# Redesigning the interface of a minibinder against a DUF309 protein

The starting design was a 68-residue minibinder with two helices, modelled against a DUF309 domain-containing protein from Paracoccaceae.

Target sequence: MSPSPACWASYGEVLAREYSDTGYWRSHRLLTDAYCGQHSIGEDRRARQSLWIHMAALILHFEDGAGNETIVDFLRRAAKSRHGFDWLEMPEASLSVRLDEVHAAPDAAAHHAAVAQYARAVFDAWAVHHAAFRGLIEEVGA

Starting design: QEDIEEAMKEVMNLDDKALELQAEIKDLEKKIKNNPGNRKKYKKELMKLVKRFQKLKSEVLELLFESQ

A model of the two together, with the target as the first chain:
């Protein structure tokens, strides 16, 4: 489901902070992974691939404790895989997760904490598909 | 809201490139520490990557603004 105009505007302001201040940048990958789990960019193969690889990135982050360099390398390799990237129905729980506290964060420390909470909520909302995303990780090799 | 969907696709593509570029920058900073004899060469390359990152940032911010 594409974001509402209000949600997109809030996300844009958050991204602008991350791109404009190196202190905010640390959470950029985690934020964008989670945002992909709330909003669809379509049903074509590229859109399905994007969802799968970013949700798998959340698994690597929260379950495996993988660092950013490991996850970025995984994203690049997974994008080239022969995985089918079957279409997955957006969980109702993911639709209810809110970006508001990230947007309201007054400084970088609050931003990082808010992004971690936001991404954890999206990760949990996709629990029904965690085994499938783990399968992609095993196929690609983290 | 097809305009927002297209903007999101483009932003995500640019974001992925920005993350890869940041990883390259980190690798280069490591090379500078480990290879003092090539420091000038690697710093020159680093400046090019930093400029590319600033260009990506401008493209993302412009796209976000245009999609409002």

The binder's first helix ran from target Trp8 and Ile41, past His28 and Arg29, toward Glu69. Its second helix returned across target Trp25 and Tyr19 and ended beside Trp8. All structures and binding effects described here were computed, and confirming them would take experiments.

## 1. Candidate M8D

Binder Met8, in the first helix, lay among target Pro3, Trp8, Tyr35, His39 and Ile41. Predicted binding strength for M8D was lower than for the starting design, which remained the running best. Aspartate formed a hydrogen bond to Tyr35 but no longer reached His39 or Ile41. A short, charged side chain probably suited this largely nonpolar site poorly.

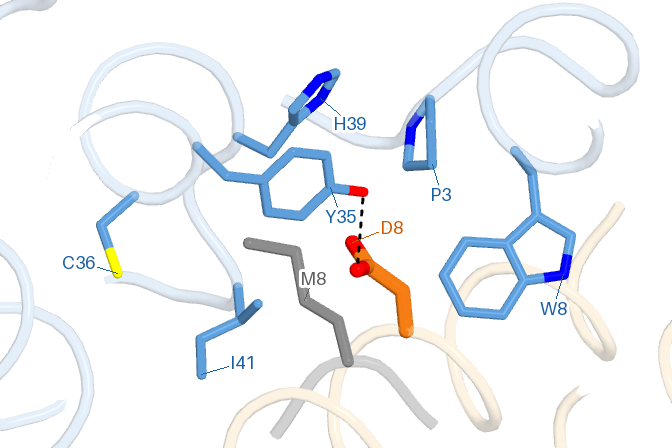
M8D is shown with the old side chain in gray, the new one in orange, and target residues, including Trp8, Tyr35, His39 and Ile41, in blue. Dashes in these pictures mark polar contacts in a single prediction; some don't hold up in repeat predictions, and the text doesn't count them.

## 2. Candidate L64K

Binder Leu64, late in the second helix, rested on target Trp8, Gly12 and Leu15. Compared with the running best, L64K was predicted to bind far worse. Lysine found no stable contact, and binder Ser67 lost its packing against Trp8. Glycine leaves room on a helix surface, which leucine apparently filled much better than a flexible, charged residue could.

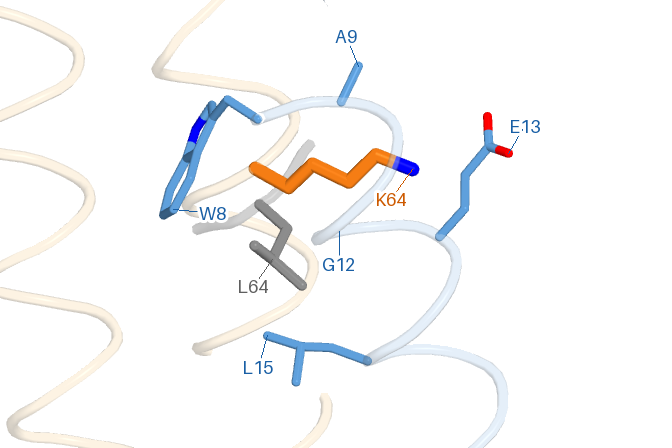
L64K is shown with target Trp8, Gly12 and Leu15.

## 3. Candidate E20D

Binder Glu20, midway along the first helix, leaned against target Arg76. In the model, E20D seemed neutral for binding and was not kept. Aspartate formed a salt bridge with Arg76, but water competes for charged groups, which may explain the lack of benefit.

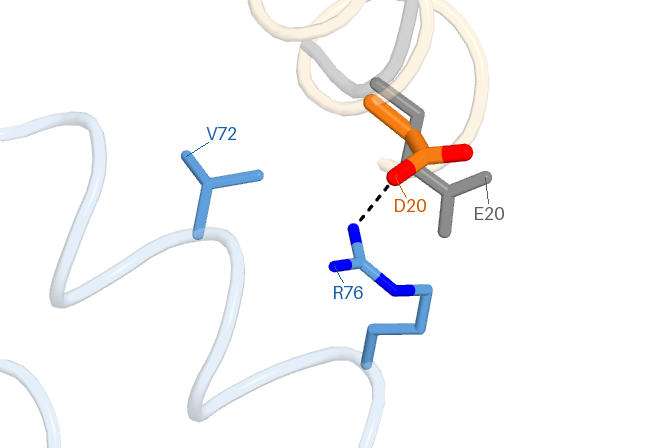
E20D is shown with target Val72 and Arg76.

## 4. Candidate L61K

Binder Leu61, in the second helix, touched target Ala16. The computed binding of L61K was weaker than that of the running best. Lysine left Ala16, lay against target Tyr19 and hydrogen-bonded to Ser20. These contacts presumably did not repay the loss of nonpolar cover over the alanine.

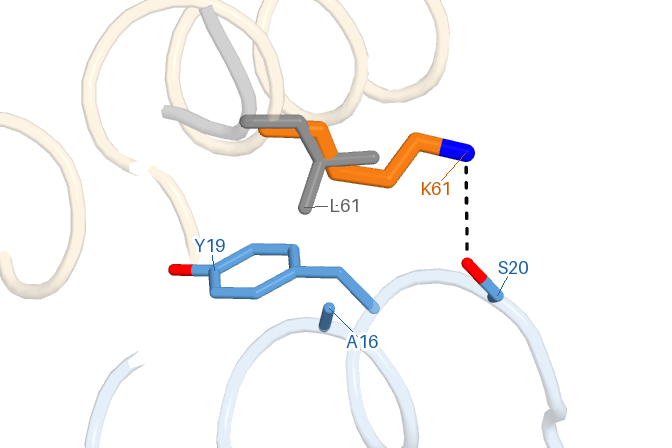
L61K is shown with target Ala16, Tyr19 and Ser20.

## 5. Candidate Q22K

Binder Gln22, in the first helix, only grazed target Trp25. The predicted verdict on Q22K was improved binding, and it became the running best. Lysine settled against Trp25, while binder Lys9 gained a salt bridge to target Asp44 and binder Leu19 reached target Val72. Lysine's long hydrocarbon stem and positive charge both suit an aromatic ring, a likely source of the gain.

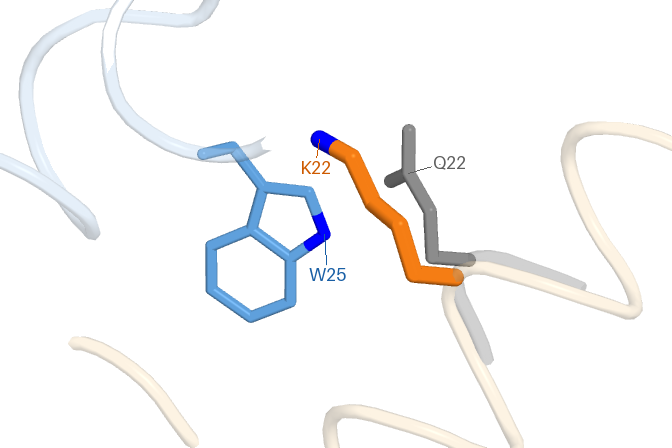
Q22K is shown with target Trp25.

## 6. Candidate N13Y

Binder Asn13, in the first helix, was hydrogen-bonded to target Arg46. With N13Y installed, the design was predicted to be an equivalent binder, and the change was set aside. Tyrosine packed against Arg46 instead, apparently trading one interaction for another of similar worth.

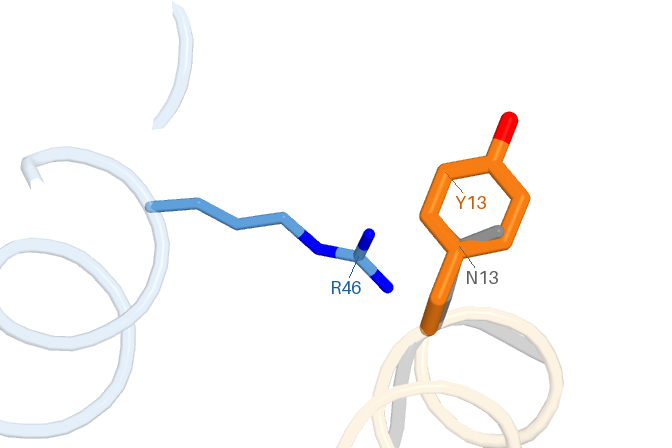
N13Y is shown with target Arg46.

## 7. Candidate D27E

Binder Asp27, in the first helix, sat near the like charge of target Glu69. Modelled binding strength for D27E was level with the running best, so aspartate stayed. Glutamate made no lasting contact with the target, suggesting that any repulsion it relieved had been mild.

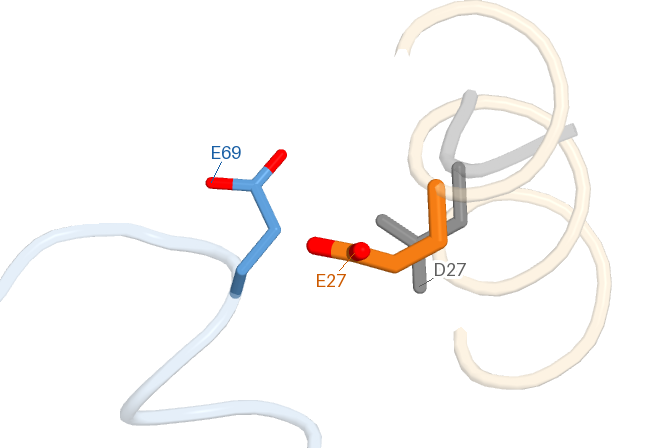
D27E is shown with target Glu69.

## 8. Candidate L19Q

Binder Leu19, in the first helix, lay against target His28, Arg29 and Val72. Set against the running best, L19Q was predicted to bind better, making Q22K+L19Q the new running best. Glutamine kept the packing against His28 and Arg29, exchanged Val72 for target Trp25, and hydrogen-bonded to target Arg29 and Thr32. Elsewhere, binder Met12 reached target Ile41, and binder Lys9 lost its salt bridge.

The leucine had faced a rather polar patch. Glutamine probably did better because it occupied similar space while offering an amide to the surrounding polar groups.

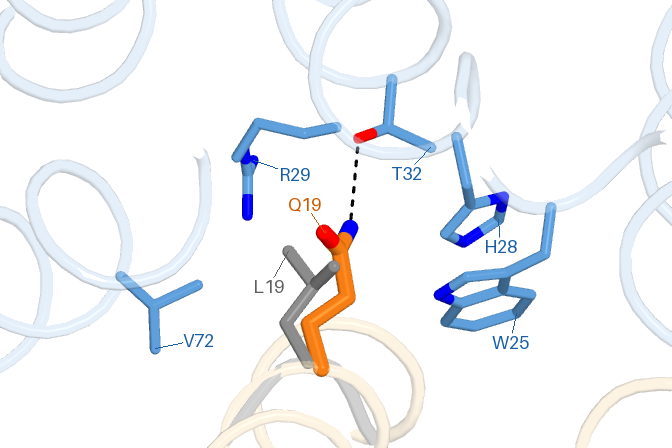
L19Q is shown with target Trp25, His28, Arg29, Thr32 and Val72.

## 9. Candidate K30R

Binder Lys30, late in the first helix, had no regular partner on the target. K30R appeared to leave computed binding unaffected and was dropped. Arginine formed a salt bridge with target Glu69, but at the rim of the interface this pair was probably too exposed to contribute much.

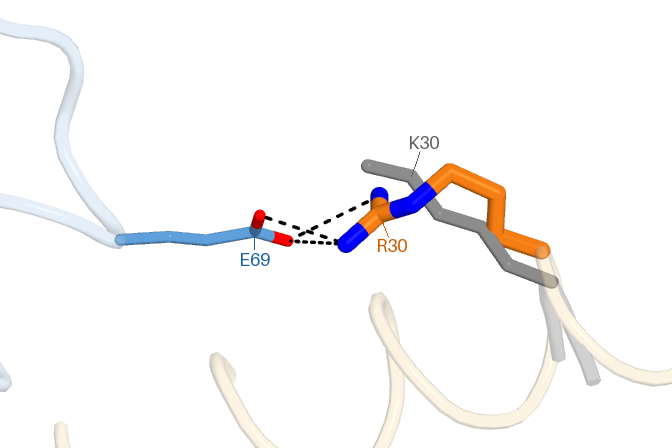
K30R is shown with target Glu69.

## 10. Candidate M8I

Binder Met8 still contacted target Pro3, Trp8, Tyr35, His39 and Ile41. For M8I, expected binding was weaker than that of the running best. Isoleucine lost Tyr35 and His39, and binder Ala7 came away from Trp8. Since both aspartate and isoleucine fell short, the site seemed to need methionine's reach and flexibility, with nonpolar character alone being insufficient.

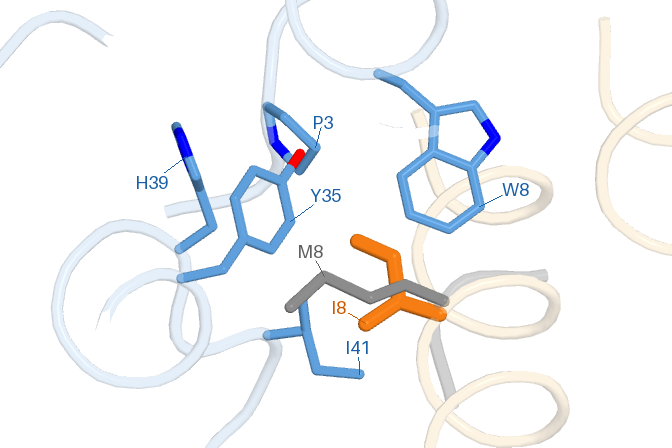
M8I is shown with target Pro3, Trp8, Tyr35, His39 and Ile41.

## 11. Candidate N13Y, with L19Q present

In the current running best, binder Asn13 only brushed target Arg46. The computed verdict on N13Y was unchanged binding, and asparagine was retained. Tyrosine again lay against Arg46, a contact that seemed to offer no net advantage in either background.

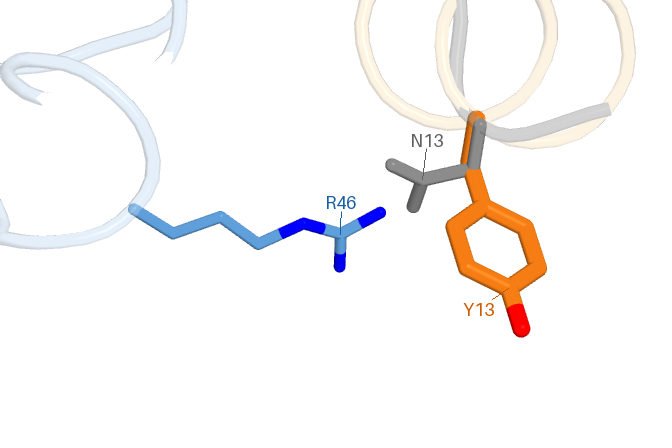
N13Y is shown beside target Arg46.

## 12. Candidate M12Y

Binder Met12, in the first helix, touched target Cys36 and Ile41. With M12Y in place, the design was expected to bind equally well, and the change was not adopted. Tyrosine kept both contacts, added target Tyr35 and hydrogen-bonded to the backbone of target His39. However, binder Glu5, Ala7 and Met8 each lost some packing, so the ring may have gained at its neighbours' expense.

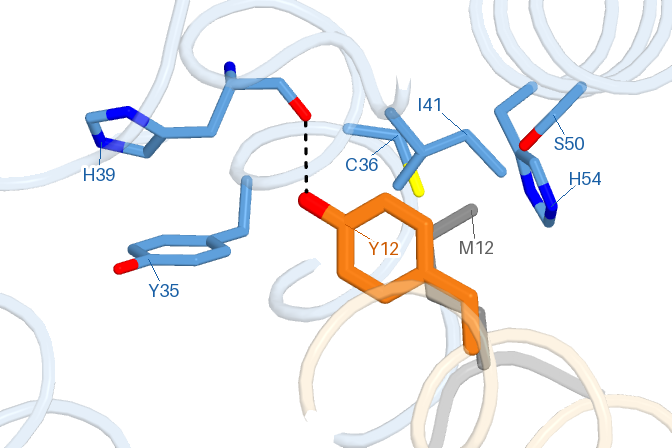
M12Y is shown with target Tyr35, Cys36, His39 and Ile41.

## 13. Candidate K26L

Binder Lys26, in the first helix, rested against target Glu69. Predicted binding strength for K26L matched the running best, so lysine stayed. Leucine held no consistent contact, and binder Asp27 came near the like charge of Glu69. This again suggested that the region mattered little.

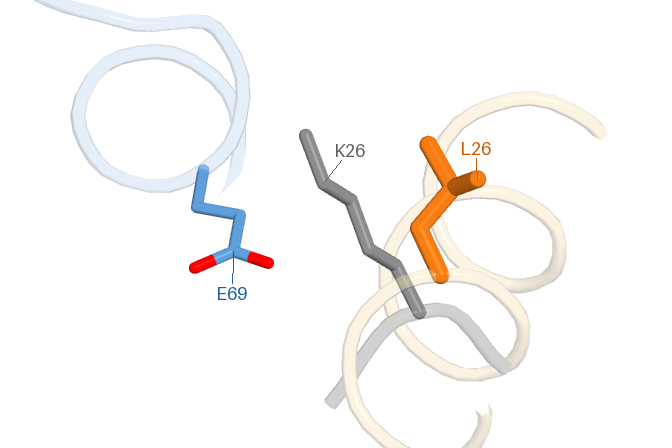
K26L is shown with target Glu69.

## 14. Candidate D16L

Binder Asp16, in the first helix, made only glancing contact with target His54. Relative to the running best, D16L was modelled as equivalent and was not carried forward. Leucine reached target Leu75 and binder Lys9 regained its salt bridge, but the losses included the hydrogen bond from binder Gln19 to target Arg29. Gains and losses plausibly cancelled.

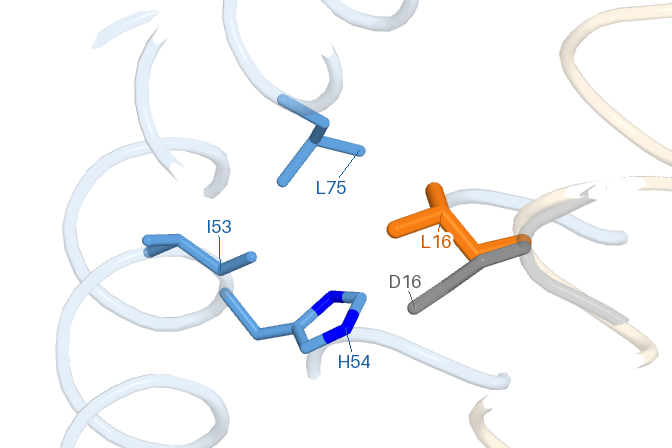
D16L is shown with target Ile53, His54 and Leu75.

## 15. Candidate F53I

Binder Phe53, in the second helix, nestled against target Tyr19 and Trp25. In the prediction, F53I seemed to hurt binding severely, and it was rejected. Isoleucine maintained contact with neither ring. Although hydrophobic, it probably lacked the length and flat face needed to join this aromatic cluster.

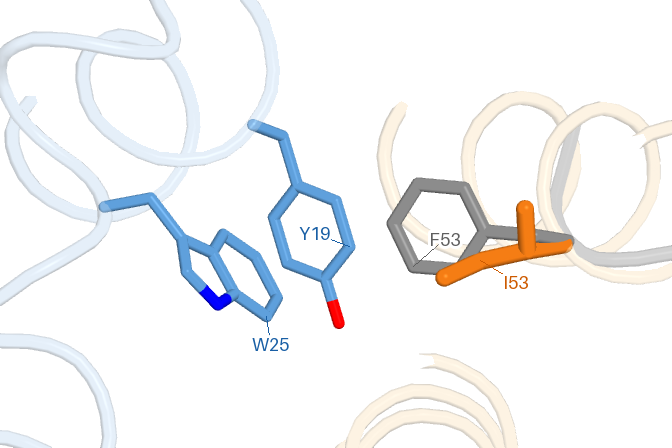
F53I is shown with target Tyr19 and Trp25.

## 16. Candidate F53V

F53V replaced the same binder phenylalanine beside target Tyr19 and Trp25. Its modelled binding was weaker than that of the running best, so Phe53 remained. Valine also failed to engage the target, consistent with a need for the larger ring. The contacts did not explain why it cost less than isoleucine.

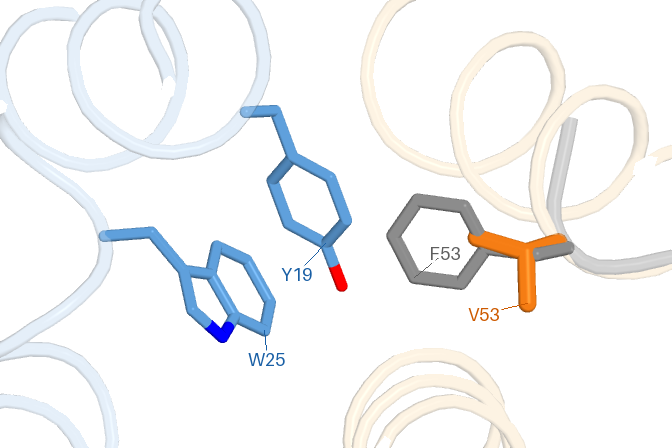
F53V is shown with target Tyr19 and Trp25.

## 17. Candidate L64D

Binder Leu64 still covered target Trp8, Gly12 and Leu15. The predicted verdict on L64D was reduced binding, and leucine was kept. Aspartate scarcely reached Trp8, binder Ser67 lost its hydrogen bond to that residue, and binder Gln68 left target Ala9. With either charge disfavored, lost hydrophobic packing was the likely common cause, although the contacts left lysine's larger penalty unexplained.

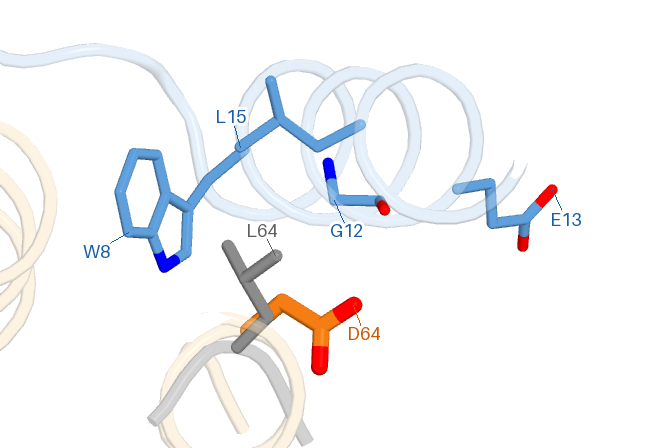
L64D is shown with target Trp8, Gly12, Glu13 and Leu15.

## The final design and what the target wants

The best design overall was Q22K+L19Q. It was predicted to bind far better than the starting design, and its interface was modelled with confidence.

Final design: QEDIEEAMKEVMNLDDKAQELKAEIKDLEKKIKNNPGNRKKYKKELMKLVKRFQKLKSEVLELLFESQ

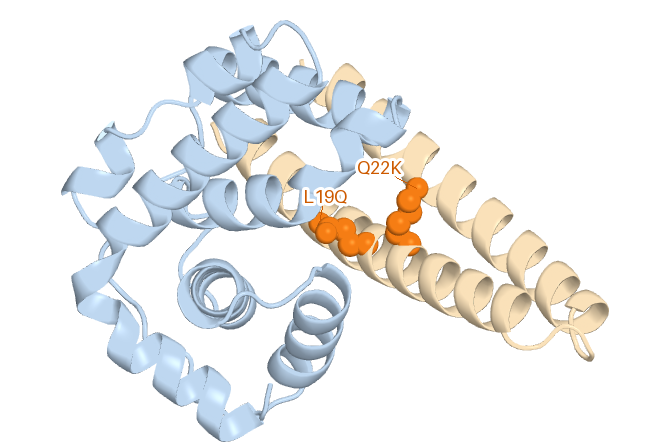
The final complex is shown with the target in pale blue, the binder in pale orange, and the side chains changed by Q22K+L19Q as orange spheres.

The predictions favored keeping a set of well-fitted nonpolar residues on the binder. These were a long, flexible methionine at position 8 among target Trp8, Tyr35 and His39, an aromatic ring at 53 against target Tyr19 and Trp25, and leucines at 61 and 64 along the target helix bearing Gly12 and Ala16. Charges at 8, 61 and 64 were disfavored, as were shorter, branched side chains at 8 and 53.

Near target Trp25, the predictions favored polar side chains that also packed: lysine at binder position 22 against the ring, and glutamine at 19 with hydrogen bonds to target Arg29 and Thr32. By contrast, new salt bridges to target Glu69 or Arg76, and extra packing from binder positions 12, 13 or 16, brought no predicted gain.